User: The target is a GreA/GreB family elongation factor from Galbibacter.

Target sequence: MKMIMTYQEPIVEKREYVLLKRLISLSNFHFDARHSEEIKKLSELLKSAKVLDEEQMPQDIVRLQTTVTVSQFESSDMRFQIVLPDAVTIKEQHKSVLSSIGVACFGQVLGSEIQIISEGIVKQYSIVKVNQPNTTKSSVSLDHDND

Starting minibinder: NFKKMTIEELKKRLRRTEREFDKYDYERDMLEYQGKLTEEAEKFFESKLKGLAREIIGLLILIYEFEAQQ

This is the structural model for those sequences.
Amino acid sequence: MKMIMTYQEPIVEKREYVLLKRLISLSNFHFDARHSEEIKKLSELLKSAKVLDEEQMPQDIVRLQTTVTVSQFESSDMRFQIVLPDAVTIKEQHKSVLSSIGVACFGQVLGSEIQIISEGIVKQYSIVKVNQPNTTKSSVSLDHDND
Amino acid sequence: NFKKMTIEELKKRLRRTEREFDKYDYERDMLEYQGKLTEEAEKFFESKLKGLAREIIGLLILIYEFEAQQ
């Protein structure tokens, strides 16, 4: 089993980087006190991020509005779209970028291993599919070759 | 409700709202420094700043979505 080690920094698109930095700066005005850990993680992610222009963004990086499929050992896959906090937090298939799973996936490449801590339990996932909005060719998965 | 605004109108409103946020934030800080921030005034500023922050975030989201589709 390969350890979860990445030699690659998070990758964030320039406009998304600026937007998220602004959201973090406004978080002190009571967005959601329950997300203080995730806000710290997102802030740290942005400090180490490689920031690219839209034209340079790889299609296999989790971004805002990316639909992500993650797999967990001995469990069904989970599929959700990464959204901004005010978008649609009640919808079943959306996860805020400020949620535990959202911040863990954001900026990561297809195939990354991620961990979250939920109610004292460490949960580990692998990113197995990344679907970008607005194009059918933005969908990338580890089983894409059908072999 | 920003459905019928152009991108330029959204950006102009964003700048205006950010200036308004800064103005109230500064006013609150000055009253607190002077020891004149009553409990009633604190509730007013918190409500006002929270509303302005929510509007700023909504405008940022709409501008992002507009530019992402271009």
């Amino acid at each position: 089993m390969k350890m979860i080690m990445t030699y690659q920094e998070p990758i964030v698109e320039k406009r998304e980087y600026v937007l998220l930095k602004r959201l973090i700066s406004l978080s002190n005005f009571h967005f959601d006190a329950r997300h203080s850990e995730e806000i710290k993680k997102l802030s740290e992610l942005l400090k180490s991020a490689k920031v690219l222009d839209e034209e340079q963004m790889p299609q296999d990086i989790v971004r805002l509005q990316t639909t992500v499929t993650v797999s967990q050992f001995e469990s069904s896959d989970m599929r959700f779209q990464i959204v901004l906090p005010d978008a649609v937090t009640i919808k079943e298939q959306h996860k805020s970028v400020l949620s535990s799973i959202g911040v863990a996936c954001f900026g990561q490449v297809l195939g990354s291993e991620i961990q979250i801590i939920s109610e004292g339990i460490v949960k580990q996932y692998s990113i197995v599919k990344v679907n970008q909005p607005n194009t059918t060719k933005s969908s990338v998965s580890l089983d894409h070759d059908n072999d | 409700n920003f459905k019928k605004m152009t991108i330029e109108e959204l950006k102009k409103r964003l700048r205006r709202t950010e200036r308004e946020f800064d103005k109230y934030d500064y006013e609150r800080d000055m009253l607190e420094y002077q020891g004149k921030l009553t409990e009633e005034a604190e509730k007013f500023f918190e409500s006002k700043l929270k509303g302005l922050a929510r509007e700023i975030i909504g405008l940022l989201i709409l501008i992002y979505e507009f530019e992402a589709q271009q």

Reply: All structures and binding outcomes here are computed predictions, not assay results.

User: I'm tempted to drop E46R, L49G, I57M and L60F from the panel. Binder L49 touches target F29, I57 touches L23, L26 and F31, and L60 touches L19 and R22. Would I miss a better binder?

Reply: No, drop this mutant; predicted binding declines. No reliable pose emerges, so the cause is unclear, though glycine would remove a side chain that covers target F29.

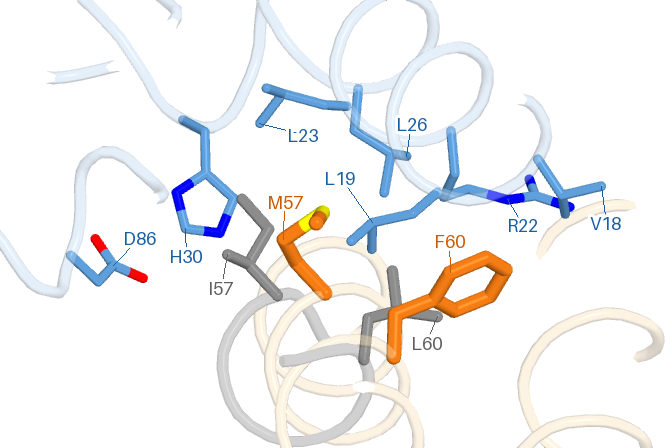
I57M and L60F near target L19, R22, L23 and L26, with old side chains gray, new ones orange and target residues blue. These views use one predicted model apiece and draw its polar contacts as dashes; the text goes by what most predictions agree on, which may be fewer bonds.

User: Could L14Q, K50L and I57D boost binding? Binder L14 and K50 only graze target R22 and F29, respectively, while I57 sits against L23, L26 and F31.

Reply: No, predicted binding falls sharply, and the model cannot place the binder with confidence. Putting a charge against the target's hydrophobic patch is a plausible cost of D57.

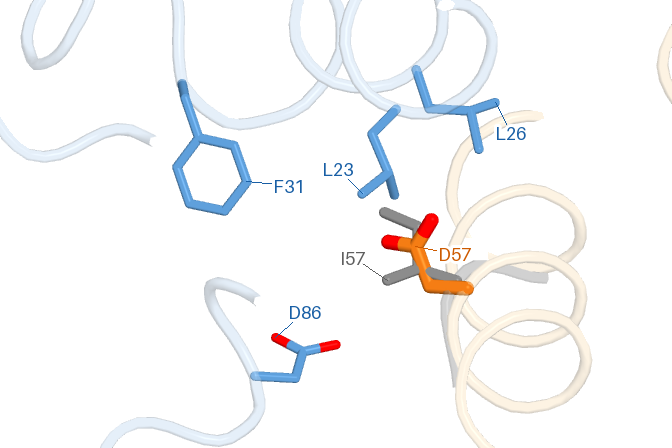
I57D beside target L23, L26 and F31.

User: Is K50W, I57W, I61M and E65L an improvement or a regression? Besides changing binder 50 and 57, it replaces I61, which rests on target L84, and E65, which brushes target Q65.

Reply: A predicted regression, with an uncertain pose. The tryptophans may be too bulky, but no substitution can be singled out.

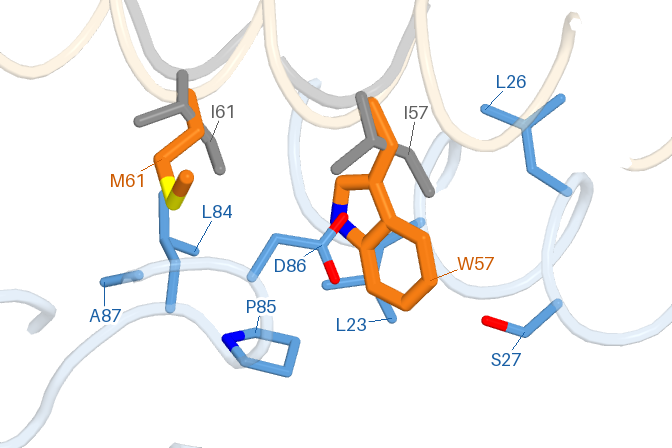
I57W and I61M near target L23, L26 and L84.

User: Does L14E, I57T, I61L and E67A hold on more tightly? Binder I57 and I61 meet the target's leucines, while L14 and E67 hardly reach its R22 and R15.

Reply: Seemingly not; its predicted grip stays similar, so the starting design remains the current lead. Binder T57 keeps only target L23, while L61 touches L84 and D86. Position 57 apparently tolerates a small, uncharged side chain in this combination.

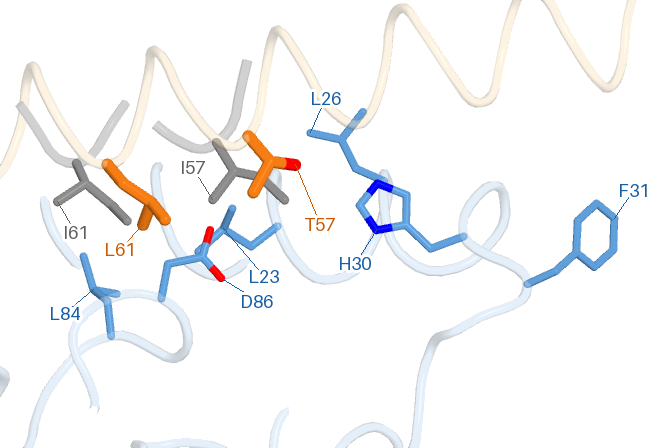
I57T and I61L near target L23, L26, L84 and D86.

User: Is K3R, R54K and E65Y an improvement over the current lead? Binder K3 and R54 have no lasting target contact, and E65 just brushes target Q65.

Reply: Yes, a predicted improvement, and all three carry forward. Binder K54 now meets target H30, and Y65 lies against Q65, L84 and A87, while R3 makes no steady contact. The ring probably covers surface that glutamate leaves exposed, though its contribution isn't isolated.

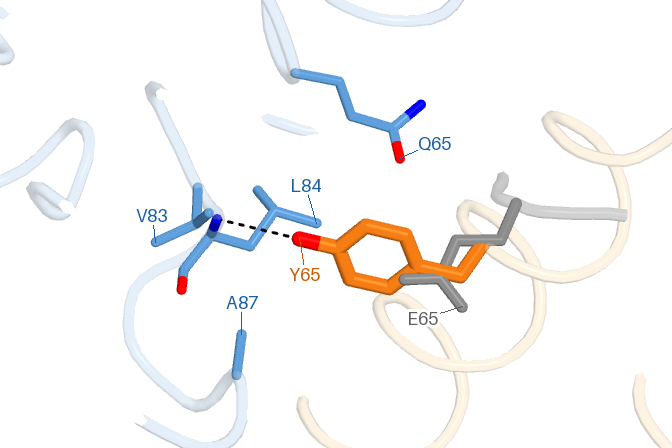
E65Y beside target Q65, L84 and A87.

User: Should E9Q, D25L, A41K and I56L go into affinity maturation? Binder D25 grazes target F29, I56 touches L26, and the other two make no steady contact.

Reply: Yes; predicted binding rises, making this the current lead. Binder L25 settles on target F29, and L56 keeps L26. Elsewhere, binder A53 gains target L26, and L60 and I61 gain L23, although I57 loses F31 and L60 loses L19. Leucine plausibly suits the phenyl ring of F29 better than a charged aspartate does.

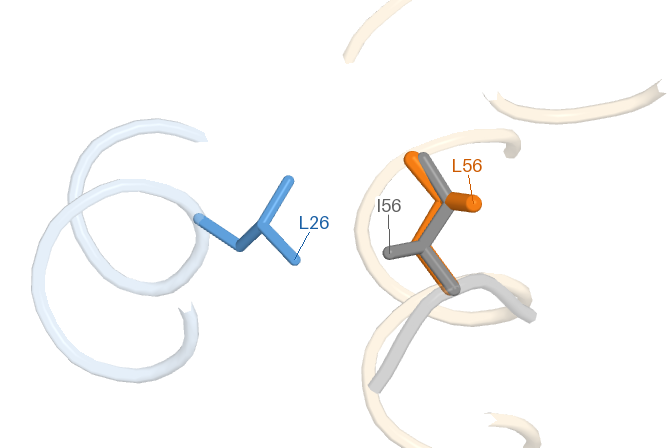
I56L beside target L26.

User: Would dropping M5F, I57M and Y64W mean missing a better binder? Binder M5 has no steady contact, I57 now touches target L23, L26 and H30, and Y64 touches L19, L64, Q65 and L84.

Reply: No, drop it; computed binding weakens. Binder M57 keeps the same partners, but W64 trades target Q65 for E16, and binder F21 loses L26. The larger ring at 64 may fit less well.

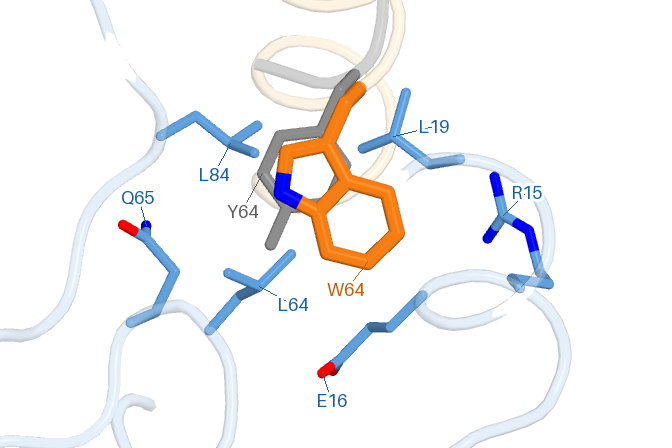
Y64W among target E16, L19, L64, Q65 and L84.

User: Could L49F, I57L and L60A strengthen binding? Binder L49 covers target F29, I57 meets L23, L26 and H30, and L60 lies on R22 and L23.

Reply: No, a large drop is predicted. Binder F49 and L57 keep their partners, but A60 scarcely reaches target L19 and R22, and binder I61 loses L23. Alanine probably leaves a gap in the middle of the interface.

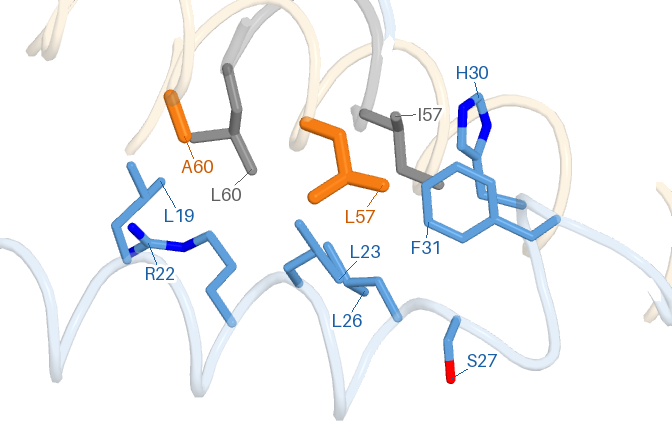
I57L and L60A near target L19, R22, L23 and L26.

User: Is K50S, I57R and L60D an improvement or a regression? Binder K50 rests on target H30, and I57 and L60 share target L23.

Reply: A severe predicted regression. Binder S50 hydrogen-bonds to the backbone of target F29, R57 forms a salt bridge with D86, and D60 forms one with R22. However, binder 57 and 21 both lose target L26. The salt bridges apparently cannot repay the cost of placing charges among the target's leucines.

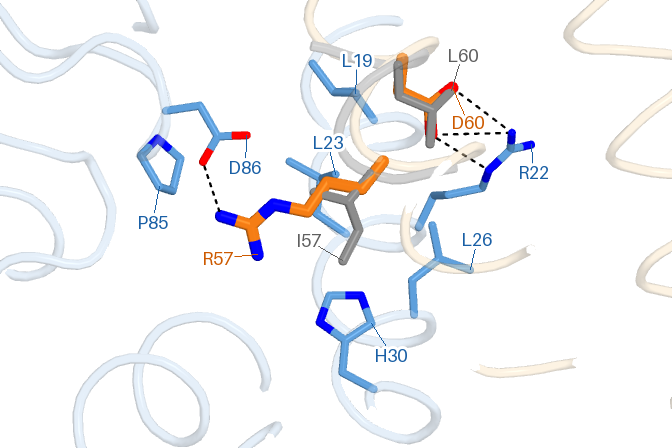
I57R and L60D near target R22, L23, L26 and D86.

User: Does K50E, K54E, L56I and I57N grip more tightly? Both binder lysines touch target H30, L56 touches L26, and I57 spans L23, L26 and H30.

Reply: Seemingly not; the modelled grip loosens. The glutamates still reach target H30 and I56 keeps L26, but N57 retains only L23. Binder F21 and I61 also lose target L26 and L23, respectively, so thinner hydrophobic packing may be responsible.

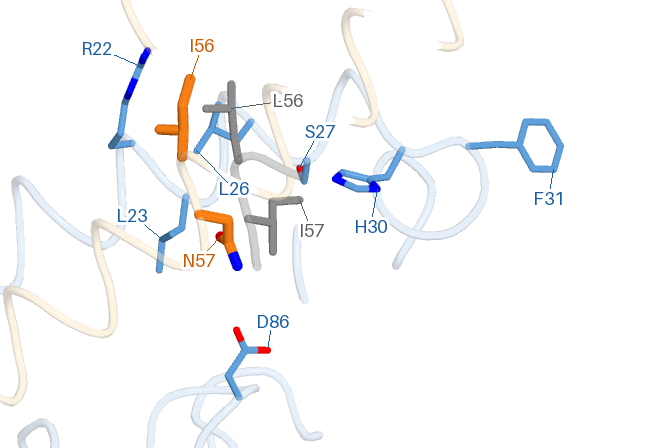
I57N and L56I near target L23, L26 and H30.

User: Does K50E, K54G and I61D improve on the current lead? The binder lysines flank target H30, and I61 contacts L23, L84 and P85.

Reply: No, it's a big predicted step backward. The binder adopts a different pose, with E50 and G54 off the target and D61 only skimming target H30. Aspartate likely suits the nonpolar site of I61 poorly, and glycine may weaken the helix.

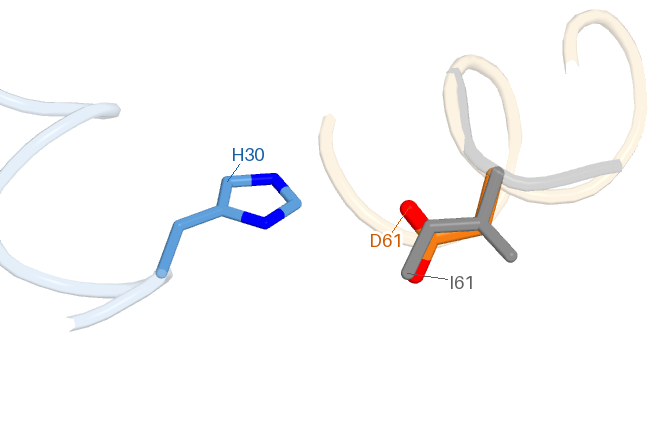
I61D near target H30, with the old binder laid onto the new pose.

User: Should E18K, I57F, L60K and A68R go into maturation? Binder E18 forms a salt bridge with target R22, I57 and L60 cover L23, and A68 grazes Q65.

Reply: No; predicted binding suffers badly, and no trustworthy pose appears. Lysines at binder 18 and 60 would put positive charges beside target R22, so repulsion is a reasonable guess.

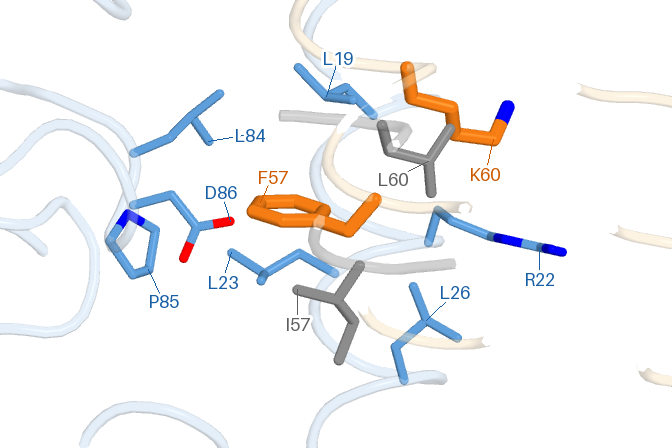
I57F and L60K near target R22, L23 and L26.

User: Would I miss a better binder by dropping L60W, I61L and Y65F? Binder L60 touches target R22 and L23, and I61 touches L23, L84 and P85. Y65 contacts A87 and L84, hydrogen-bonding to the latter's backbone.

Reply: No, drop it; predicted binding plunges. Binder W60 shifts to target L19, R22 and L26, L61 keeps only L84, and F65 touches only Q65. Phenylalanine lacks the hydroxyl for that hydrogen bond, and tryptophan may push the helix out of place, since binder Y64 also loses target Q65 and L84.

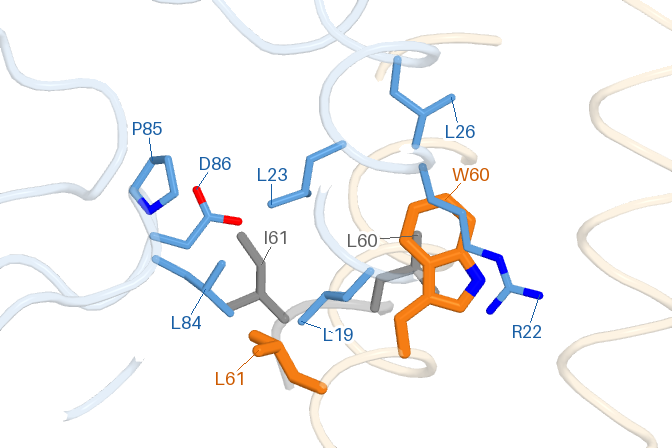
L60W and I61L near target L19, R22, L26 and L84.

User: Could E18H, F21M and L25I boost binding? Binder E18 pairs with target R22, F21 touches L26 and F29, and L25 touches F29.

Reply: No, binding is expected to fall steeply. Binder M21 keeps both partners, but H18 loses the salt bridge and I25 barely reaches target F29. Losing the charge pair while loosening the cover over F29 could explain it.

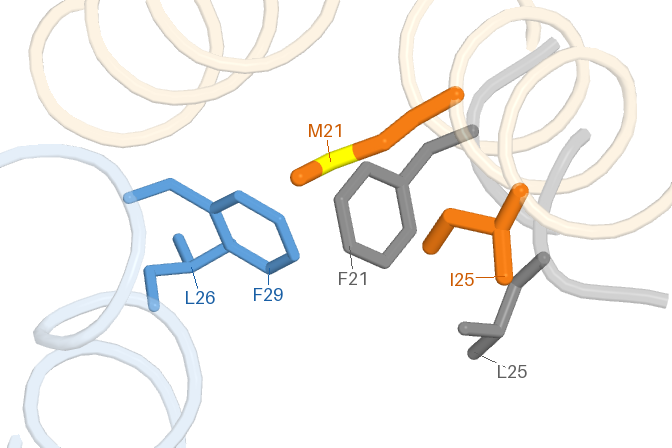
F21M and L25I beside target L26 and F29.

User: Is E18K, F21L, K54Q and Y65H an improvement or a regression? The old binder residues engage target R22, L26 and F29, H30, and L84 and A87, in that order.

Reply: A major predicted regression. Binder Q54 keeps target H30, but K18 loses R22, L21 only grazes L26, and H65 hardly reaches Q65 and L84. The shorter side chains at 21 and 65 probably weaken both ends of the interface, adding to the lost salt bridge.

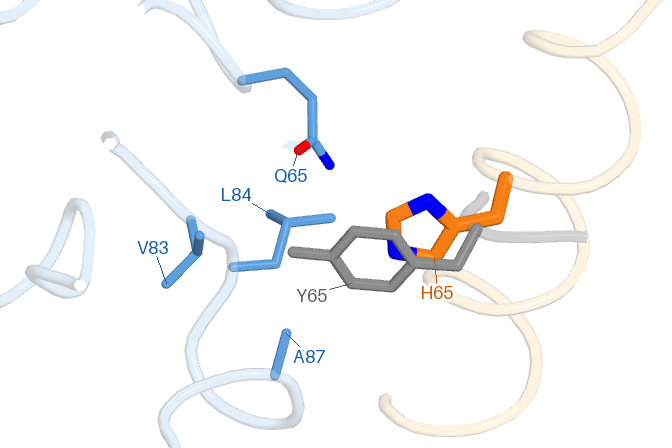
Y65H beside target Q65, L84 and A87.

User: Does L49M, L60M and Y65V hold on more tightly? Binder L49 touches target F29, L60 touches R22 and L23, and Y65 bonds to the L84 backbone.

Reply: Seemingly not; its predicted grip is far looser. Binder M49 keeps target F29, but M60 trades L23 for L19 and L26, and V65 merely brushes Q65. Valine has neither tyrosine's reach nor its hydroxyl, which likely contributes.

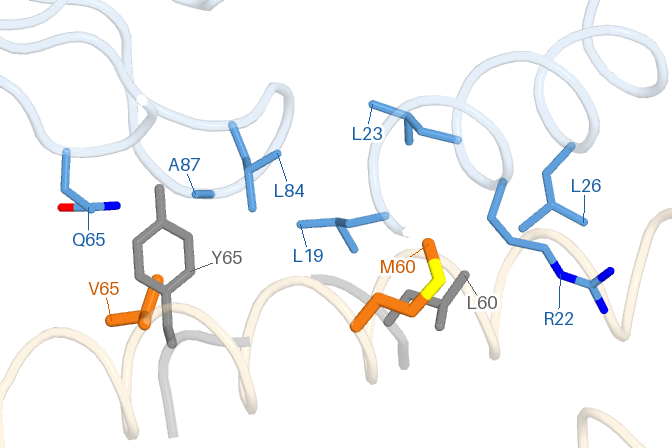
L60M and Y65V near target L19, R22, L26, Q65 and L84.

User: Does K50S, L52D, I57M and F66K improve on the current lead? Binder K50 touches target H30, I57 touches L23, L26 and H30, and L52 and F66 have no steady partners.

Reply: Yes, a predicted improvement, and this becomes the current lead. Binder M57 contacts target L23, L26 and S27, S50 skims F29, H30 and F31, and binder F21 loses L26. D52 and K66 remain off the target, where charges may suit exposed positions. The contacts don't clearly explain the gain, and both I57M and K50S also appear in weaker mutants.

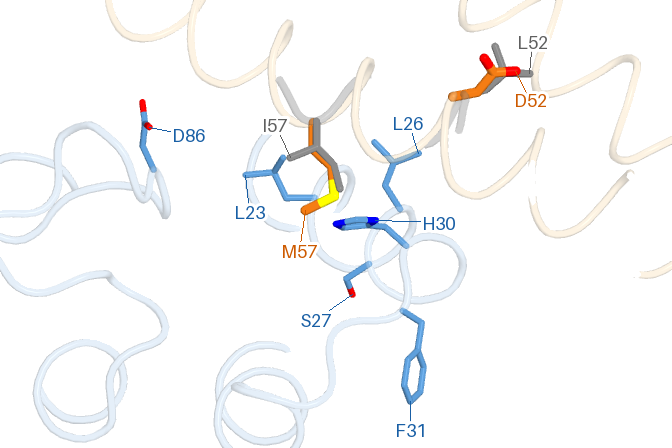
I57M and L52D, with target L23, L26, S27 and H30.

User: Should R3F, R28K, A53M and Y64V go into maturation? Binder R3 and R28 graze target V88 and F29, respectively, and A53 touches L26 and F29. Y64 contacts L19, L64, L84 and Q65, hydrogen-bonding to the last.

Reply: No; predicted binding drops heavily, with no dependable pose. Methionine may crowd the spot alanine occupies, and valine would give up much of tyrosine's broad contact.

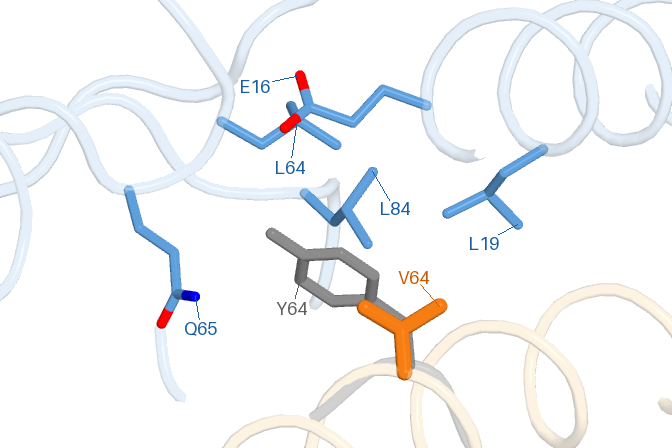
Y64V near target L19, L64, Q65 and L84, with the mutant laid onto the earlier design's pose.

User: Which design is best overall, and what does this target want?

Reply: The best is the K50S, L52D, I57M and F66K mutant, which also carries K3R, E9Q, D25L, A41K, R54K, I56L and E65Y. It is predicted to bind far better than the start, with a confidently modelled interface.

Final sequence: NFRKMTIEQLKKRLRRTEREFDKYLYERDMLEYQGKLTEEKEKFFESKLSGDAKELMGLLILIYYKEAQQ

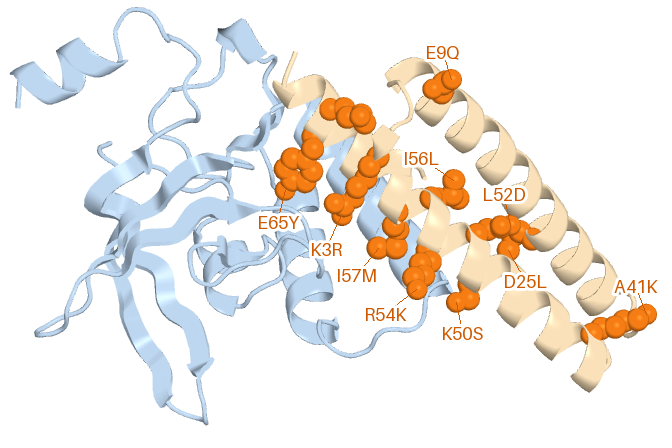
The final complex, with the target pale blue, the binder pale orange and side chains that differ from the start as orange spheres.

The predictions favor a hydrophobic face against target L23, L26 and F29. Binder F21, L25, L49 and the small A53 surround F29, while L56, M57, L60 and I61 cover the leucines. Position 57 allows some variety, but every mutant replacing L60 fares worse.

Around that core, they favor an acidic binder E18 opposite target R22, K54 against H30, and tyrosines at binder 64 and 65. These rings pack around target L84 and hydrogen-bond to Q65 and the L84 backbone, respectively.

They disfavor charges at binder 57, 60 and 61, even where salt bridges form, as well as tryptophan at 57, 60 or 64 and loss of E18 or either tyrosine. Because the substitutions come in groups, each single-position preference remains an inference.